The target is a metallo-beta-lactamase domain-containing protein from Myxococcales.

Target sequence: MSGAKVKAPRKGFSEWTVVGEPSLDRVGHRLWLIKGYVPGMQLGRWMAVARREDGSLVIHNPVALPEAEMSCIDEWGPVGVIVVPNRFHRLDAAPFHQRYPKAKVVCPAGARAKVEEVVPVDLVYGELEADAVVSLRHVAGLDDSEGVMTVHDEDGTTLVLNDLLFNMEHGKGLAGLVFRVLGSTGGPRVTRLFKMLALKDKTALREALRSLADTEDLVRVVPGHGRIIDEDPAGTLRAVAERL

Starting nanobody, numbered sequentially along the chain rather than by an antibody scheme: QVQLQESGGGLVAAGGSLRLSCAASGNTFGIVIMGWYRQAPGKERELVASIFFNGLTIYADSVKGRFTISRDNAKNTVYLAMASLKPEDTAVYYCAAGDADDYYGILAGVDPFAYWGQGTQVTVSS

Here is the predicted structure of the unmutated complex.
Amino acid sequence: MSGAKVKAPRKGFSEWTVVGEPSLDRVGHRLWLIKGYVPGMQLGRWMAVARREDGSLVIHNPVALPEAEMSCIDEWGPVGVIVVPNRFHRLDAAPFHQRYPKAKVVCPAGARAKVEEVVPVDLVYGELEADAVVSLRHVAGLDDSEGVMTVHDEDGTTLVLNDLLFNMEHGKGLAGLVFRVLGSTGGPRVTRLFKMLALKDKTALREALRSLADTEDLVRVVPGHGRIIDEDPAGTLRAVAERL
Amino acid sequence: QVQLQESGGGLVAAGGSLRLSCAASGNTFGIVIMGWYRQAPGKERELVASIFFNGLTIYADSVKGRFTISRDNAKNTVYLAMASLKPEDTAVYYCAAGDADDYYGILAGVDPFAYWGQGTQVTVSS
């Protein structure tokens, strides 16, 4: 019964709300990925939990899990940072802030006003001191509305993106038609909707995507929605940049 | 909060034309999509046409080629030009608007709208 019984609230949840049956995958020694769901929709979403050199955790795009899975996260390390990665992905920000009141809340600079409607923001991207494992940077061309979390792990580097990149298949029915019209499905892409809402400088974004494709030891790209990109992630980012 | 005011409905003979208007007022800064739905008696409300702030449009198959949606961004007003009207177009027509805070609804494209007008009756006589 994933998501059909609970509507997405406009300003996010005010209390801990587990939607559907989220699943946790320990994809590396320093990175866990959680597939969650948007309430009332067939749309998945990704939370990434990265463990820094000092053992503290960075939670990117919070997704509330059942207590058993949250206990696994709590045992992995103290939560030091909660990242709200754009102005749209605020759904679980307030519940995570309540659960981890000592964690710093970080968002892109261009998202700050909207994120502050639901939680206090301590820092923006670039102000959080990077370590050898985790960094947060704005992606050019978006007026600082989104960025990338880079996670260096033993098996290679993962880029964690958000709505900048979708990797969804075409769906059926009227909803599938609307997604196709909005350019949201059909494989890895910057959607037409994202371009309308966030894109300010196409040339700068294309160059930024090509630079991300040149990331040393790149083994994985996590999109905002859809399947993880782990087959030729560099080639995929270059193709997305070309089609921009 | 956003208020939507429809106008332009009425009675028209089959084959005729009408032009509906919907003016948005209030806090309209974040409005990214506006559109028209209709509901005939005993039927579910259905999408007629929608338009994004950049001019991208979506039409229901039943109205393609006959209806045209357009937007005056300076006035925050959307228009529905209806031509070649048929008795089956008889319905209450509702203006709707959605903003960026309704992002998940906009992504689904099925019900992205947080704001609704009170409706205007269109009656097409045979």

All structures here were predicted, and every statement about binding rests on computed assessments of their interfaces rather than on measurement.

In round 1, the nanobody received p.Phe53Lys and p.Gly105Arg, and ranked worse than the starting design. Phe53 in CDR2 had rested against target Met196, while Gly105 in CDR3 had no stable partner. The variant could not be placed reliably on the target. Trading an aromatic ring for a charge beside methionine may have been costly, but the two changes were not separated.

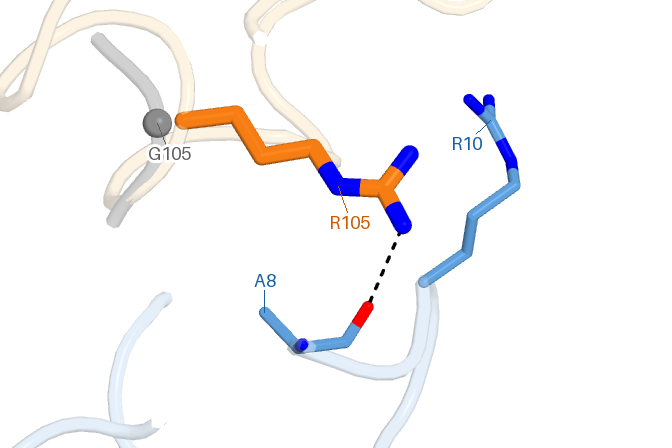
The p.Gly105Arg change with target Ala8 and Arg10; in all close-ups the old side chain is gray, the new one orange and target residues blue. The close-ups each come from a single predicted structure, whose polar contacts are dashed; a bond that most other predictions lack is treated as absent in the text.

Round 2 combined p.Leu56Pro with p.Leu107Ile, and predicted affinity fell sharply. Leu56 in CDR2 had lain against target Arg192, and Leu107 in CDR3 had sat among target Leu43, Phe166, Phe179 and Leu193. No dependable binding mode emerged. Proline restricts the backbone and isoleucine branches closer to it than leucine does, so either could have disturbed the fit.

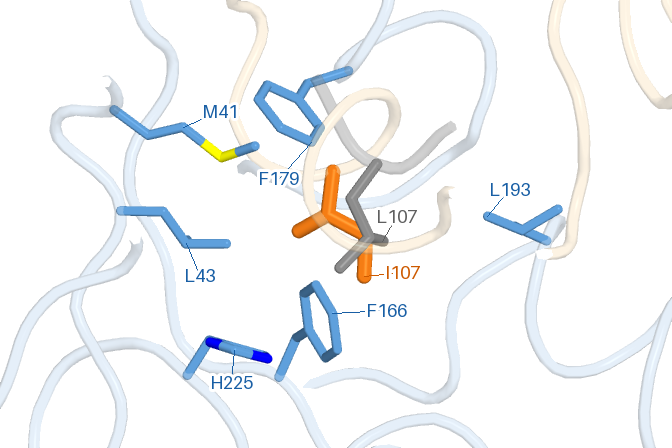
The p.Leu107Ile change with target Leu43, Phe166, Phe179 and Leu193.

The changes of round 3, p.Leu56Ile and p.Asp99Glu, were computed to be strongly unfavorable. In the incumbent, still the starting design, Leu56 met target Arg192 and CDR3 Asp99 formed a salt bridge with target Arg10. Both replacements preserved chemical character, yet the complex became uncertain. Shape or reach may have mattered, though the contacts offered no explanation.

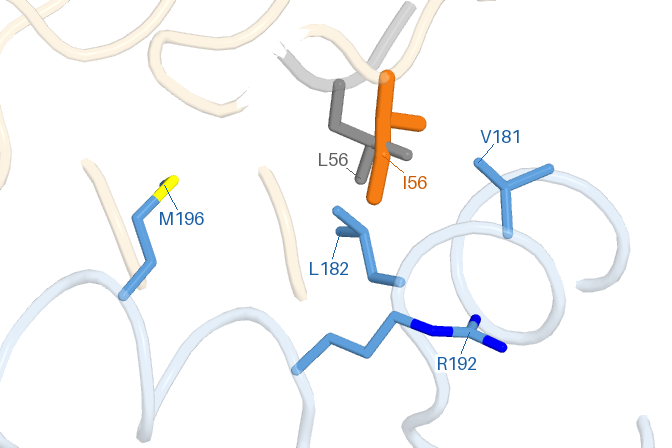
The p.Leu56Ile change with target Val181, Leu182, Arg192 and Met196.

Round 4 introduced p.Asp101Gln and p.Ala108Lys into CDR3, a pair predicted to diminish binding greatly. Asp101 had formed salt bridges with target Arg90 and Lys114, despite nearby Glu117, and Ala108 had touched target Met41. The variant's position was unresolved. Removing an acid from a basic patch and crowding a methionine with lysine were both plausible causes.

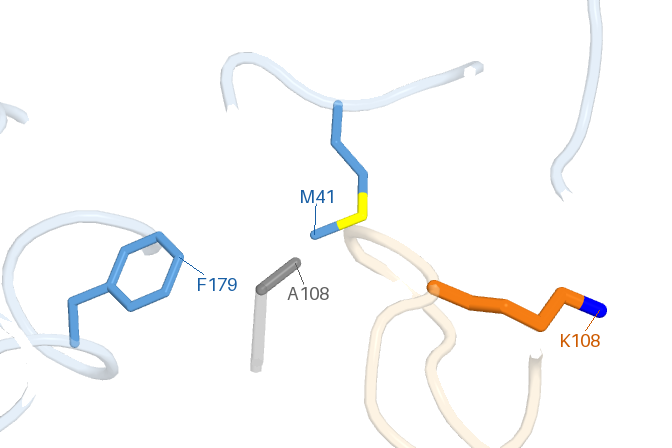
The p.Ala108Lys change, overlaid on the earlier design's pose, with target Met41 and Phe179.

With p.Gly105Arg and p.Gly109Phe in round 5, predicted affinity rose, and this variant became the incumbent. Where glycine had made no lasting contact, Arg105 hydrogen-bonded to the backbone of target Ala8 and leaned on Met41. Gly109 had only grazed target Val178, whereas Phe109 packed against it. Both changes apparently filled unused space, though their shares were unknown. Arg105 was evidently tolerable here, which cast suspicion on Lys53 in round 1.

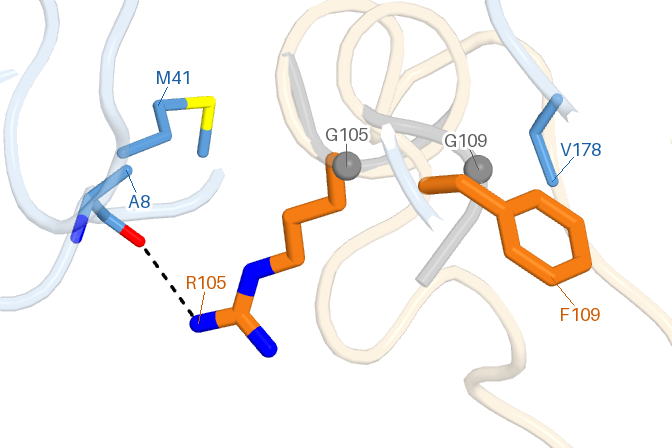
The p.Gly105Arg and p.Gly109Phe changes with target Ala8, Met41 and Val178.

Round 6 tested p.Tyr103Met and p.Ala108Val, which ranked worse than the new incumbent. Tyr103 in CDR3 had packed against target Phe88, Asp163, Leu193 and Leu197, also hydrogen-bonding to Asp163. No convincing complex was obtained. Methionine lacked both ring and hydroxyl, and valine added bulk where Ala108 had met target Met41, so either might have been responsible.

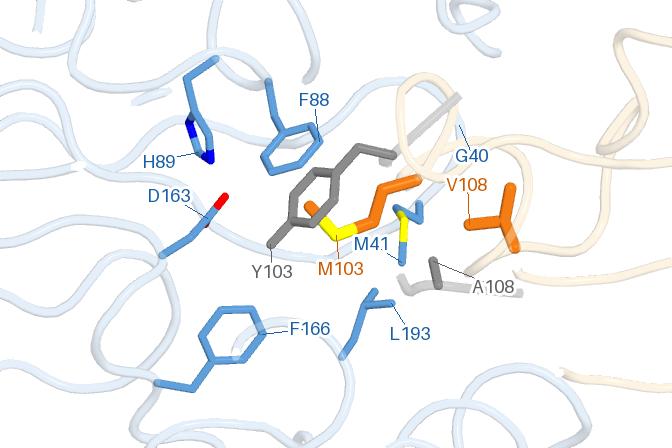
The p.Tyr103Met and p.Ala108Val changes with target Met41, Phe88, Asp163 and Leu193.

In round 7, p.Leu56Arg with p.Phe109Leu was predicted to be very harmful. The incumbent's Leu56 lay against target Val181, Leu182 and Arg192, and its Phe109 covered target Val178. The variant found no well-defined placement. Arginine would have brought positive charge beside target Arg192, while leucine offered Val178 a smaller surface.

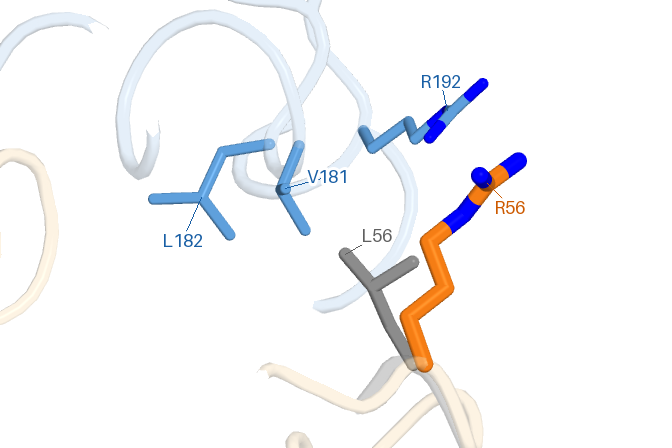
The p.Leu56Arg change, overlaid on the earlier design's pose, with target Val181, Leu182 and Arg192.

Predicted affinity dropped steeply in round 8, which paired p.Leu56Thr with p.Leu107Asp. Leu107 had occupied a largely nonpolar pocket of target Leu43, Phe166, Phe179, Leu193 and His225. The model gave no trustworthy arrangement. Burying a carboxylate there would probably be expensive, and threonine would have offered less nonpolar surface to target Val181 and Leu182.

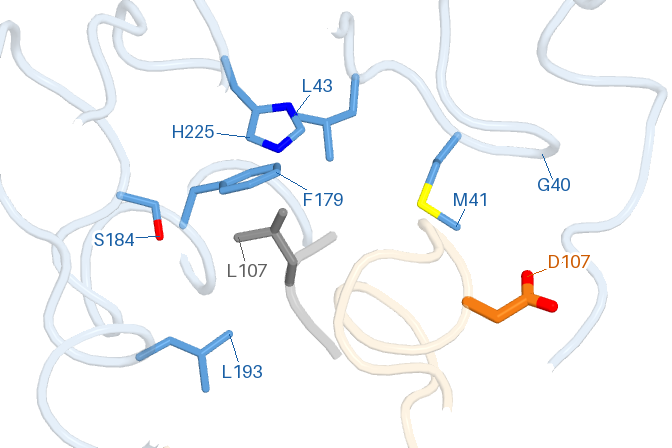
The p.Leu107Asp change, overlaid on the earlier design's pose, with target Leu43, Phe179, Leu193 and His225.

Round 9 brought together p.Leu56Ile and p.Phe109Leu, and the result was computed to be unfavorable. Ile56 kept target Leu182 and Arg192 but lost Val181, while Leu109 still touched target Val178. Elsewhere, binder Tyr104 lost target Met41 and binder Leu107 lost target Leu193, suggesting a loosened CDR3. This variant differed from that of round 7 only at position 56, so isoleucine was apparently less disruptive there than arginine.

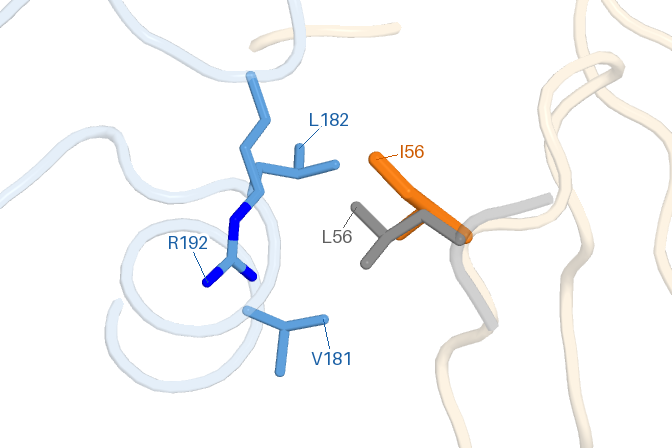
The p.Leu56Ile change with target Val181, Leu182 and Arg192.

The round 10 variant, carrying p.Phe52Met and p.Tyr104Pro, ranked far worse. Phe52 in CDR2 had contacted target Leu182 and Met196. Tyr104 in CDR3 had lain among target Val38, Met41, His89 and Leu91, with a hydrogen bond to His89. The binding mode became indeterminate, perhaps because nonpolar coverage shrank at both sites or because proline bent the loop.

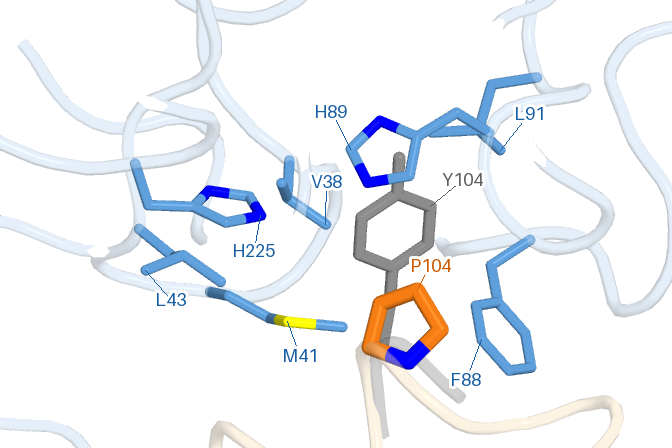
The p.Tyr104Pro change with target Val38, Met41, His89 and Leu91.

Round 11 made p.Tyr104Arg and p.Leu107Phe, together predicted to diminish binding severely. No reliable complex was found. Arginine would have put a charge where tyrosine met target Val38 and Leu91, and phenylalanine may have overfilled the pocket beside target Phe179 and Leu193. Every replacement of Leu107 had fared badly, although always alongside another change.

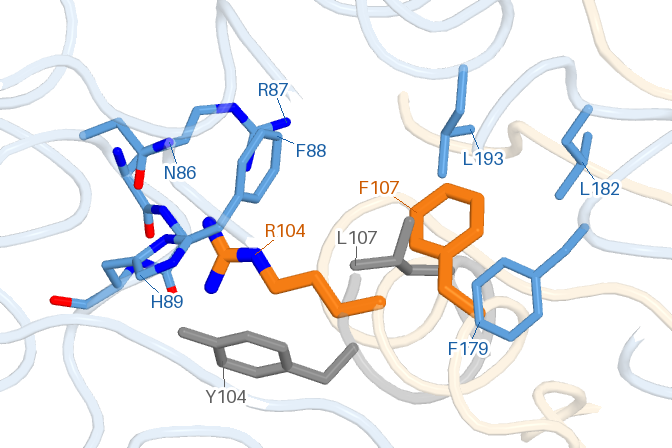
The p.Leu107Phe and p.Tyr104Arg changes, overlaid on the earlier design's pose, with target Phe88, His89, Phe179 and Leu193.

In round 12, p.Ala100Asp and p.Tyr104Phe were predicted to boost binding, and both were carried forward. Ala100 in CDR3 had merely brushed target Phe88 and Leu197, whereas Asp100 formed a salt bridge with target Arg87. Phe104 gave up the His89 hydrogen bond and the Met41 contact, but packed against target Val38, Phe88, His89 and Leu91, suggesting that the hydroxyl was dispensable. Binder Asp99 and Asp101 also gained contact with target Arg10, and binder Phe53 with target Leu197.

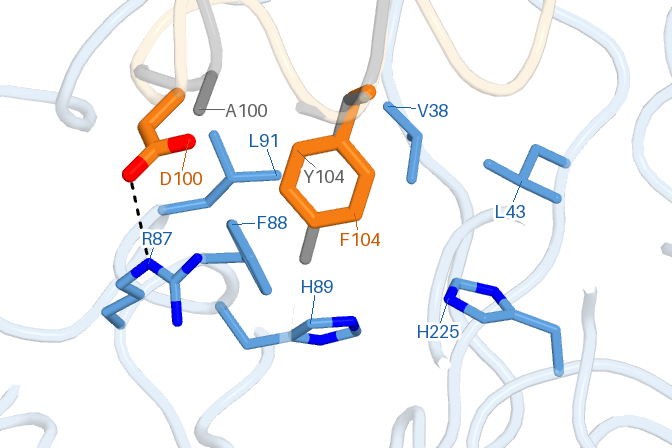
The p.Tyr104Phe and p.Ala100Asp changes with target Val38, Arg87, Phe88, His89 and Leu91.

Round 13 applied p.Asp100Ser and p.Arg105Tyr, and predicted affinity fell. Ser100 lost the salt bridge to target Arg87 and scarcely reached Phe88. Tyr105 kept the backbone hydrogen bond to target Ala8, added one to Pro39, and packed against Lys7, Ala8 and Met41. Other contacts shifted in both directions. Since position 105 gained interactions, the lost salt bridge seemed the likelier cause, though it was not tested alone.

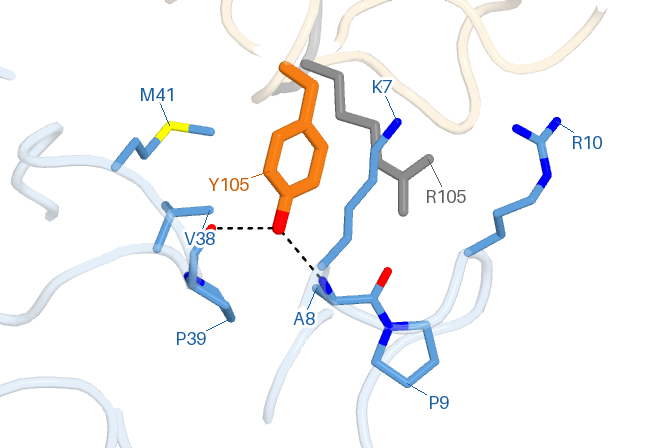
The p.Arg105Tyr change with target Lys7, Ala8, Pro39 and Met41.

The pair in round 14, p.Leu56Phe and p.Phe104Leu, was predicted to be harmless but no improvement, so the incumbent stayed. Phe56 retained target Val181 and added Leu177, while Leu104 kept target Val38 and Leu91 but lost Phe88 and His89. Binder Val32 and Phe53 gained target Leu193, as binder Phe52 and Asn54 lost target Met196. Gains and losses may have cancelled, with both positions accepting another sizeable nonpolar side chain.

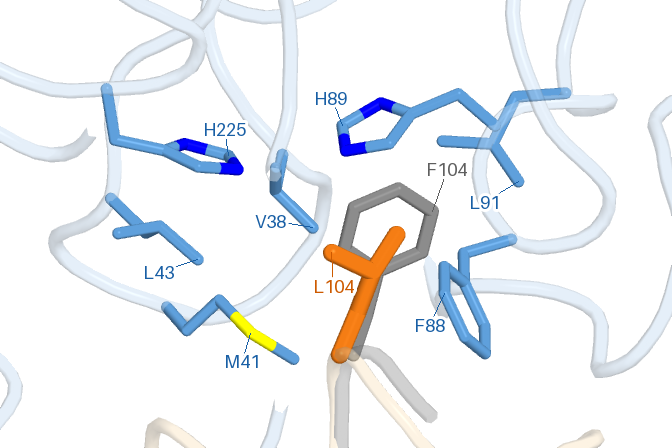
The p.Phe104Leu change with target Val38, Phe88, His89 and Leu91.

Round 15 joined p.Val32Ile to p.Asn54Asp and ranked better, replacing the incumbent. Ile32 in CDR1 touched target Leu197, as valine had. Asp54 in CDR2 kept asparagine's contact with target Met196 and added a salt bridge to Arg192. Binder Asp102 and Arg105 also gained packing against target Arg10 and Ala8, respectively. The new charge pair was a plausible source of the improvement, but the larger Ile32 could have contributed.

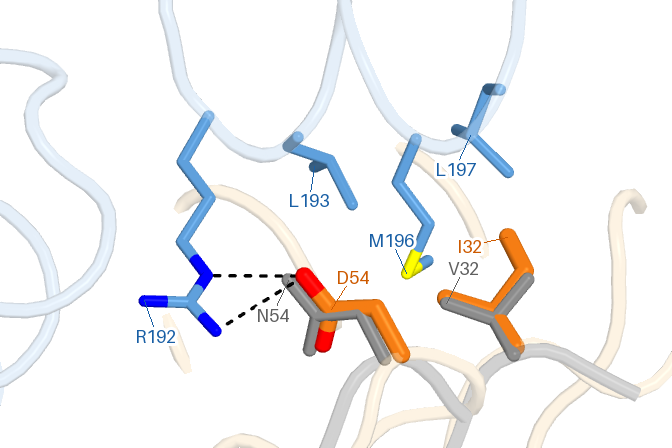
The p.Val32Ile and p.Asn54Asp changes with target Arg192, Met196 and Leu197.

This design was the best overall. It carried p.Val32Ile, p.Asn54Asp, p.Ala100Asp, p.Tyr104Phe, p.Gly105Arg and p.Gly109Phe, ranked far better than the start, and had a confidently predicted interface.

Final sequence: QVQLQESGGGLVAAGGSLRLSCAASGNTFGIIIMGWYRQAPGKERELVASIFFDGLTIYADSVKGRFTISRDNAKNTVYLAMASLKPEDTAVYYCAAGDDDDYFRILAFVDPFAYWGQGTQVTVSS

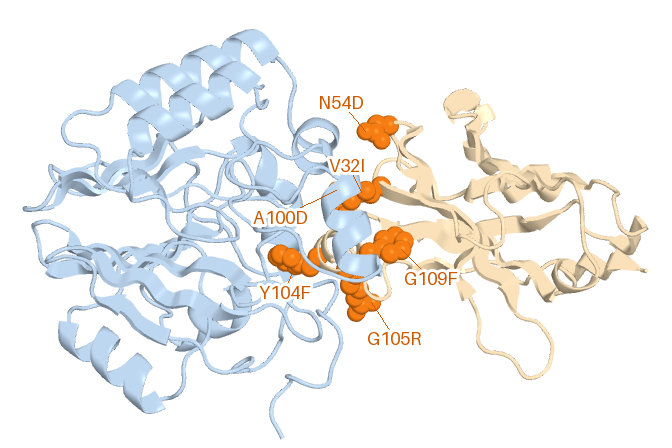
The final complex, with the target pale blue, the binder pale orange and side chains differing from the start as orange spheres.

Overall, the predictions favored a nonpolar core bordered by acids. In CDR3, that meant Tyr103 against target Phe88 and Asp163, phenylalanine or leucine at 104 against target Val38 and Leu91, and Leu107 in the pocket of target Leu43, Phe166, Phe179 and Leu193. A small Ala108 suited target Met41, Phe109 covered target Val178, and Arg105 reached the backbone of target Ala8. Binder Ile32, Phe52, Phe53 and leucine or phenylalanine at 56 covered the helical surface around target Val181, Leu182, Met196 and Leu197.

Around this core, the favored aspartates met the target's basic residues: binder Asp54 with Arg192, Asp99 and Asp102 with Arg10, Asp100 with Arg87, and Asp101 with Lys11, Arg90 and Lys114. The predictions disfavored pairs of changes that put charge or proline at the nonpolar positions, removed or lengthened these acids, or reshaped Tyr103 or Leu107. Because every round altered two residues, these preferences were firmer for combinations than for any single change.